The target is phosphoglycerate mutase from Halieaceae.

Target sequence: MKTLHLLRHAKSSQDESGLEDRERGLTARGEQDAPRMGAALADELEPMVIVVSAARRAQLTLEGLCAGWPGLGDLEHRTEGALYTFDGDNLQDWLRTQAGAGDSLFLIGHNPAFTDLINQLVGEKAIDNLPTAGYARLQLDIDDWPKLWPGCGTLERVIRPKEL

Starting minibinder: MSIREKFLEELKNLLDEIEKMNAELAKKGDYRAIDEERLERYKKEYAELRGMDPEEFKDAYEELGDDLFEKLMYLKQRIEKLNQ

Predicted complex (target, then binder):
Amino acid sequence: MKTLHLLRHAKSSQDESGLEDRERGLTARGEQDAPRMGAALADELEPMVIVVSAARRAQLTLEGLCAGWPGLGDLEHRTEGALYTFDGDNLQDWLRTQAGAGDSLFLIGHNPAFTDLINQLVGEKAIDNLPTAGYARLQLDIDDWPKLWPGCGTLERVIRPKEL
Amino acid sequence: MSIREKFLEELKNLLDEIEKMNAELAKKGDYRAIDEERLERYKKEYAELRGMDPEEFKDAYEELGDDLFEKLMYLKQRIEKLNQ
């Protein structure tokens, strides 16, 4: 049994003309949503190492989570270039390379990759859209990450920033 | 040019690039990997965004624009993978 935690980056700024996509930051609402989501997750979870997309908006979302989640900022989180993807198939491939990575992985990344990944792992349409700063938790019926297969999971929890 | 006009131009350029790459795949007979329904849906979303008054509907404009950008990046990545 493995647990997959997914957090879509917080709302991204459109007003940074001339920047590469990787370098776009957060809106004021995104800066507000991230620490509120961090506080909500702190009520349900112990701090854990997070694997985060190299995109600046994902990095800033992690900073916001740490501001709202006591103890999270004390951990050494990992930036992973492979999480800068919009394709759920690429995420499945990456997850299959995580032999022996432990019982849980917590990822910060992008849509539509995260929404598609949730539905692919559940094996049917479990969610219409994971919103910015939205959190999903899946339980996966596998013994190790390389055994990942479409339909091995159950969507256990979704937390949307509007619900906070 | 305003920030909003520049952003819409970036989205249009990305959509145009996707359509060009899709047309090249169609010439090769590799059309099947592109979700044509997604492409048509995203083109409609671009038209909606372009027609929206961003001052009157600021929050909706920003949400639709951010989602559409990532959706178009998905299609671009998909087509690039097929060309490898």

All structures and binding outcomes here are computed predictions, not measurements.

The first candidate carries K71V and Q77R in the binder's third helix. Lys71 grazes the target's Pro112, while Gln77 hydrogen-bonds to Thr85 and the backbone of Phe86. Is the predicted effect beneficial, detrimental or neutral? Strongly detrimental. No reliable binding mode emerges, perhaps because arginine is too long for those hydrogen bonds, though valine may contribute. The starting sequence remains the working design.

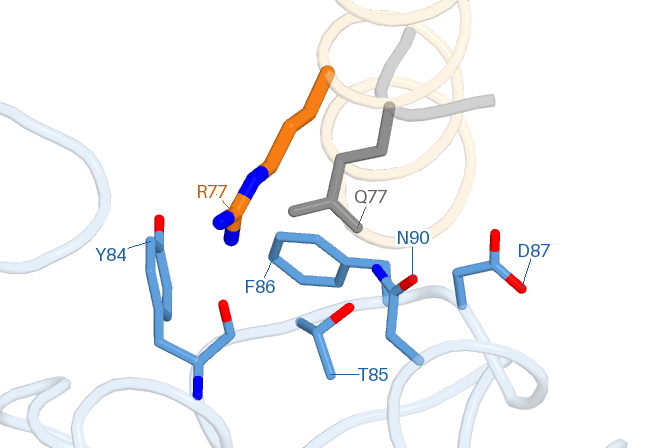
Q77R near the target's Thr85 and Phe86, with the old side chain gray, the new one orange and target residues blue. The close-ups each come from a single predicted structure, whose polar contacts are dashed; a bond that most other predictions lack is treated as absent in the text.

R38Q, in the second helix, and D67N, in the third, replace residues that form salt bridges with the target's Asp116 and Arg8, respectively. Are they predicted to favour binding? No, they are unfavourable. The binder's placement becomes uncertain, plausibly because neutral amides cannot supply either charge pair.

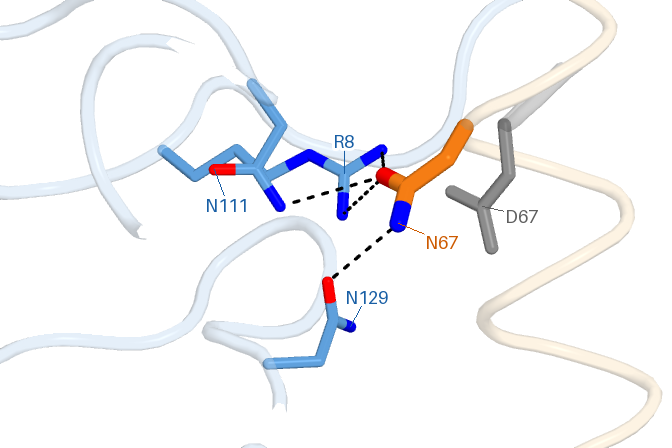
D67N beside the target's Arg8, Asn111 and Asn129.

The next candidate pairs R38Q with D67S, altering the same bridges to the target's Asp116 and Arg8. Does it outperform the working design in prediction? No, it falls far short and has no dependable pose. Only position 67 differs from the previous candidate, so the shorter serine seems a poorer substitute than asparagine.

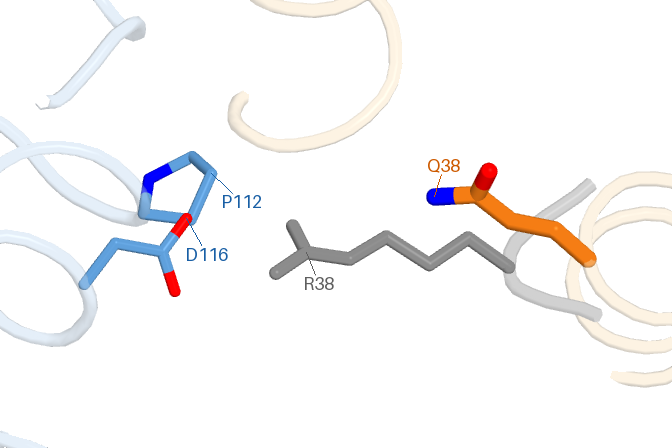
R38Q beside the target's Pro112 and Asp116.

R38D reverses the charge facing the target's Asp116, and E70D shortens a third-helix glutamate that bridges the target's Arg8 and Arg57 and hydrogen-bonds to His9 and His110. Is affinity expected to increase? No, a large decrease is expected. The complex is poorly defined; repulsion at 38 and insufficient reach at 70 are both plausible causes.

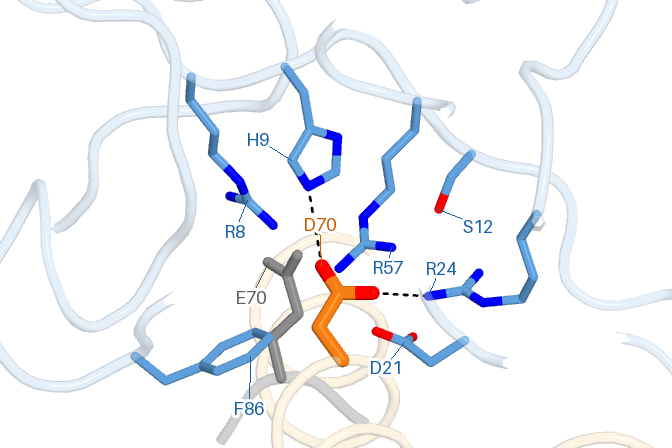
E70D among the target's Arg8, His9 and Arg57.

R38K keeps a positive charge opposite the target's Asp116, while E70Q neutralizes the partner of its Arg8 and Arg57. Will the prediction show help, harm or neither? Severe harm, with no convincing pose. Glutamine preserves length, so charge may matter at 70, although lysine could also be responsible.

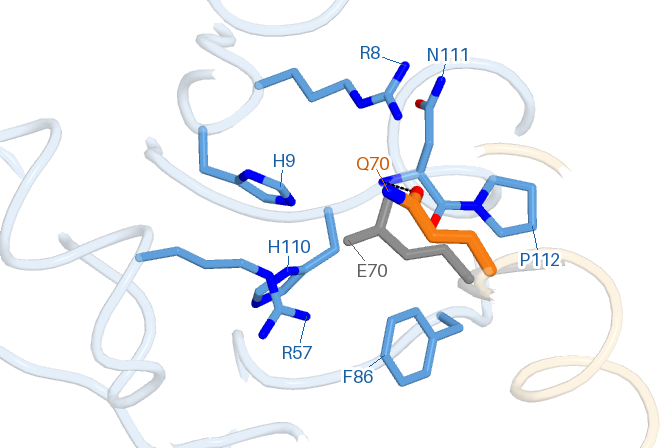
E70Q among the target's Arg8, Arg57 and His110.

E63W and M73Y put aromatic rings on the third helix, where Glu63 pairs with the target's Lys11 and Met73 rests against its Phe86. Is this a favourable change in predicted binding? No, it is very unfavourable. The binder finds no clear position, possibly because rigid rings crowd sites that suit flexible chains.

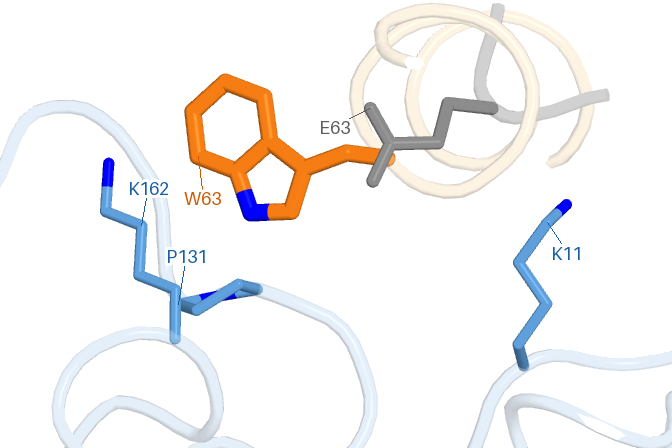
E63W near the target's Lys11 and Pro131.

E63Q neutralizes that same partner of the target's Lys11, and F69R replaces a third-helix ring lying against its Asp21. Does this candidate beat the working design? Yes, it is predicted to bind better, and both mutations are carried forward. Gln63 hydrogen-bonds to the target's Thr132, and Arg69 forms a salt bridge with Asp21, despite the like charge of nearby Arg24. The binder's Asp66 and Glu70 also gain hydrogen bonds to the target backbone at Ser12 and Asn111. Better polar matching probably helps, but neither mutation can be credited alone.

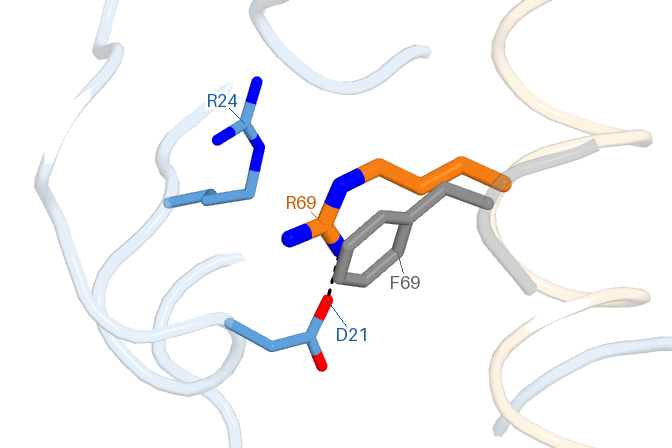
F69R beside the target's Asp21 and Arg24.

F7R replaces a first-helix ring touching the target's Gln14, and P54A changes a third-helix proline with no lasting target contact. Should predicted affinity rise? No, it drops sharply, and no trustworthy pose remains. Lost packing or an altered helix shape might be responsible; the contacts do not settle it.

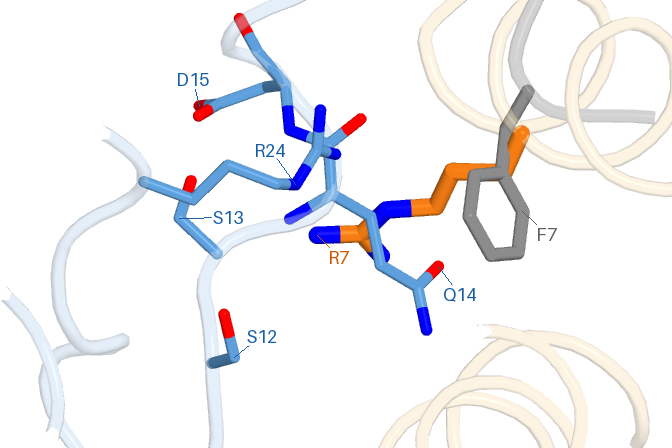
F7R near the target's Gln14 and Asp15.

D59E lengthens the third-helix acid paired with the target's Arg29. D67Q replaces the one that bridges its Arg8 and hydrogen-bonds to Asn129. Is the modelled effect a gain, a loss or neutral? A large loss, with the docking unresolved. Every candidate removing the charge at 67 has suffered, suggesting that it matters, though each carries a second mutation.

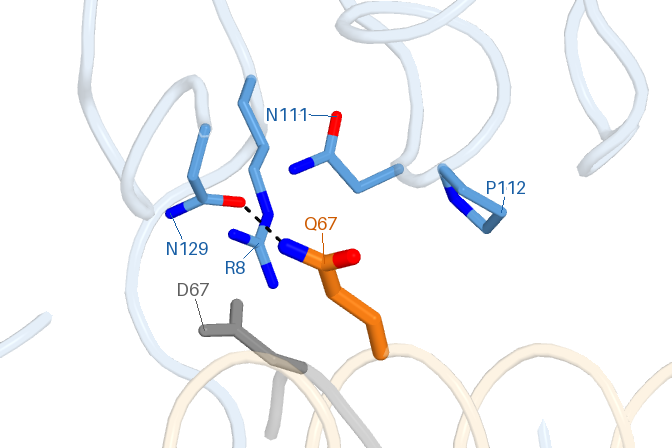
D67Q beside the target's Arg8 and Asn129.

K6F changes a first-helix lysine that brushes the target's Ser17. D66K reverses the charge of a third-helix residue that hydrogen-bonds to the target's Ser12 backbone and touches Thr132. Does the prediction favour them? No, it is much worse and gives no firm pose. Lysine may clash electrostatically with the target's nearby Arg8 and Lys11.

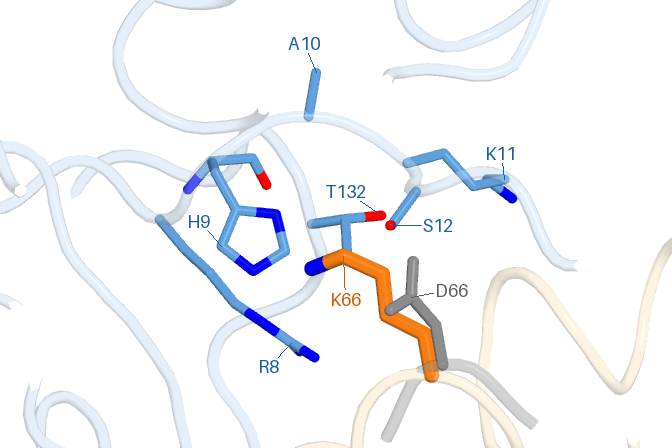
D66K near the target's Arg8, Lys11 and Ser12.

E10I replaces the first-helix glutamate paired with the target's Arg24, and K71Q changes the lysine skimming its Pro112. Is this candidate predicted to outdo the working design? No, it does far worse, without a credible pose. Isoleucine cannot make the salt bridge, but both candidates that replace Lys71 fare badly, so either mutation could matter.

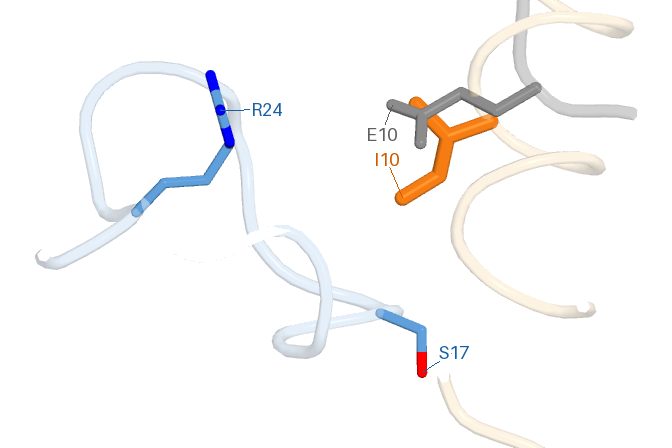
E10I beside the target's Ser17 and Arg24.

F7R now comes with K28A, both in the first helix. Phe7 lies against the target's Gln14, and Lys28 has no regular partner on the target. Is stronger binding expected? Yes, much stronger, and both mutations join the working design. Neither new residue holds a steady target contact. Elsewhere, the binder's Arg32 and Glu37 gain salt bridges with the target's Asp89 and Lys125, while Asp35 approaches the like-charged Asp116. The Glu10 and Arg69 bridges disappear, as does Glu62's backbone bond to the target's Gln14. The binder may have resettled, but local contacts do not explain the gain. F7R fared badly alongside P54A, so its companion mutation evidently matters.

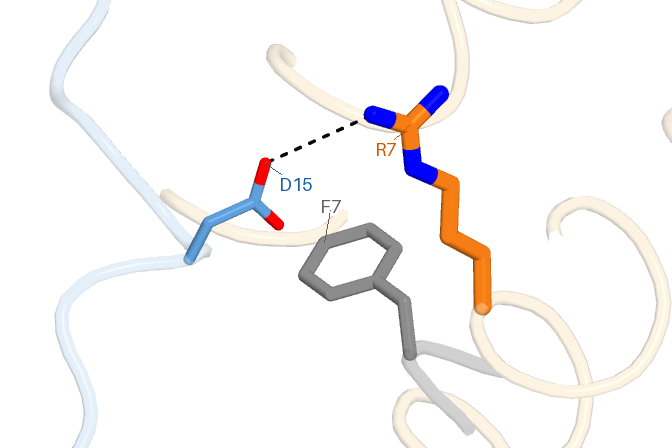
F7R near the target's Asp15.

D59W and D66L make two third-helix acids hydrophobic. Asp59 bridges the target's Lys11 and Arg29; Asp66 now bridges its Arg24 and hydrogen-bonds to Ser12 and Gln14. Is the predicted result better, worse or unchanged? Far worse. Trp59 and Leu66 only graze the target, and the binder's Glu62 loses hold of the target's Thr27. This basic, polar patch probably needs charge partners more than bulk.

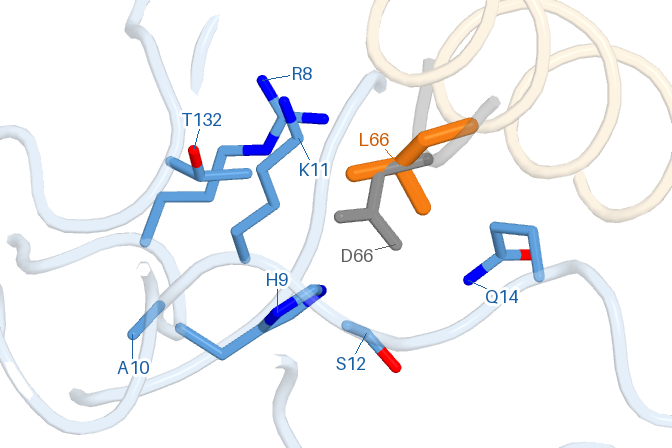
D66L among the target's Arg8, Ser12, Gln14 and Thr132.

E62D and Q63S shorten neighbours on the third helix. Glu62 touches the target's Lys11 and hydrogen-bonds to Thr27, while Gln63 touches its Pro131 and hydrogen-bonds to Thr132. Is the change favourable? It is predicted to be about neutral, and the working design stays. Asp62 keeps the packing without the hydrogen bond, Ser63 bonds to the target's Lys11, and the binder's Gln77 bonds to Thr85. These gains may offset the losses.

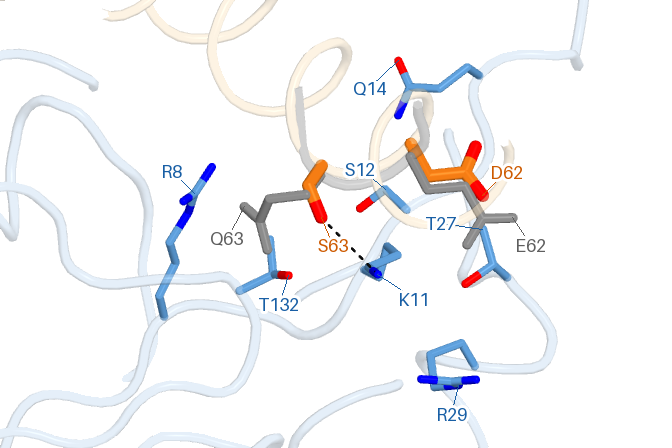
E62D and Q63S near the target's Lys11, Thr27 and Thr132.

E62L removes the acid bonded to the target's Thr27. K81E reverses a third-helix charge that bridges the target's Asp87 and hydrogen-bonds to Asn90. Does this candidate surpass the working design? No, predicted binding is on par, and neither mutation is kept. Leu62 packs against the target's Lys11, and its backbone bonds to Gln14. Glu81 faces the like-charged Asp87, which also loses its bridge to the binder's Arg78. These positions seem tolerant, unless opposing effects cancel.

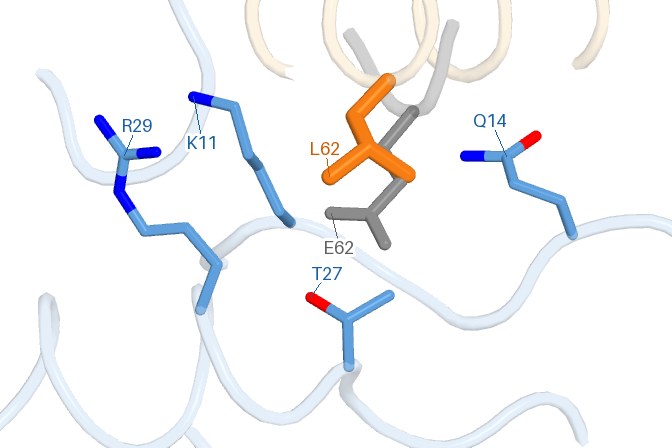
E62L near the target's Lys11, Gln14 and Thr27.

Q63A trims the side chain bonded to the target's Thr132, and E70R reverses the charge held among its Arg8, Arg57, His9 and His110. Is an affinity gain expected? No, a steep fall is expected, with no stable placement. Since a small serine was tolerated at 63, repulsion between Arg70 and the target's arginines is the likelier cause.

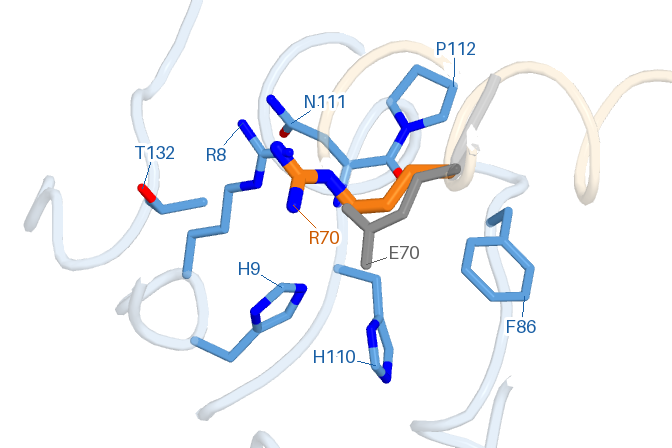
E70R among the target's Arg8, His9 and His110.

The best design combines F7R, K28A, E63Q and F69R, and is predicted to bind far better than the start, with a confidently modelled interface.

Final sequence: MSIREKRLEELKNLLDEIEKMNAELAKAGDYRAIDEERLERYKKEYAELRGMDPEEFKDAYEQLGDDLREKLMYLKQRIEKLNQ

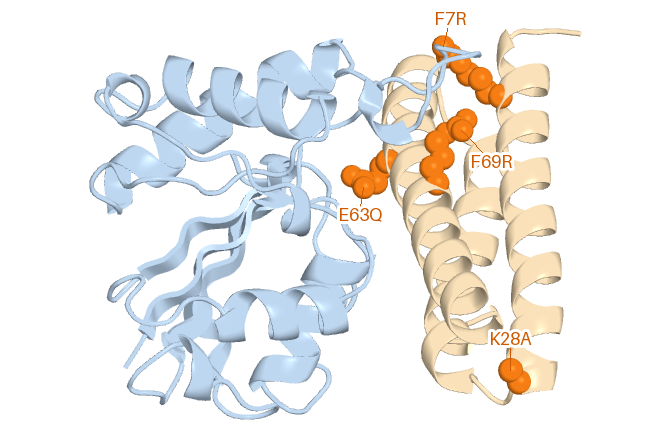
The final complex, with the target pale blue, the binder pale orange and the mutated side chains as orange spheres.

Because mutations came in pairs, lessons about single positions are inferences. The predictions favour a third helix that presents acids to the target's basic surface: Glu70 to Arg8, Arg57 and the two histidines, Asp67 to Arg8, Asp66 to Arg24 and the Ser12 backbone, and Asp59 to Lys11 and Arg29. Further along, the binder's Met73 and Tyr74 pack against the target's Phe86, and Gln77 bonds to its backbone. The binder's Arg32, Arg38 and Arg78 meet the target's Asp89, Asp116 and Asp87.

The best predictions have a polar residue at binder position 63, arginine at 69, and Arg7 together with Ala28, while 62 and 81 appear flexible. They argue against shortening, neutralizing or reversing Glu70, removing the charge at 67, and placing hydrophobic residues at 59 and 66.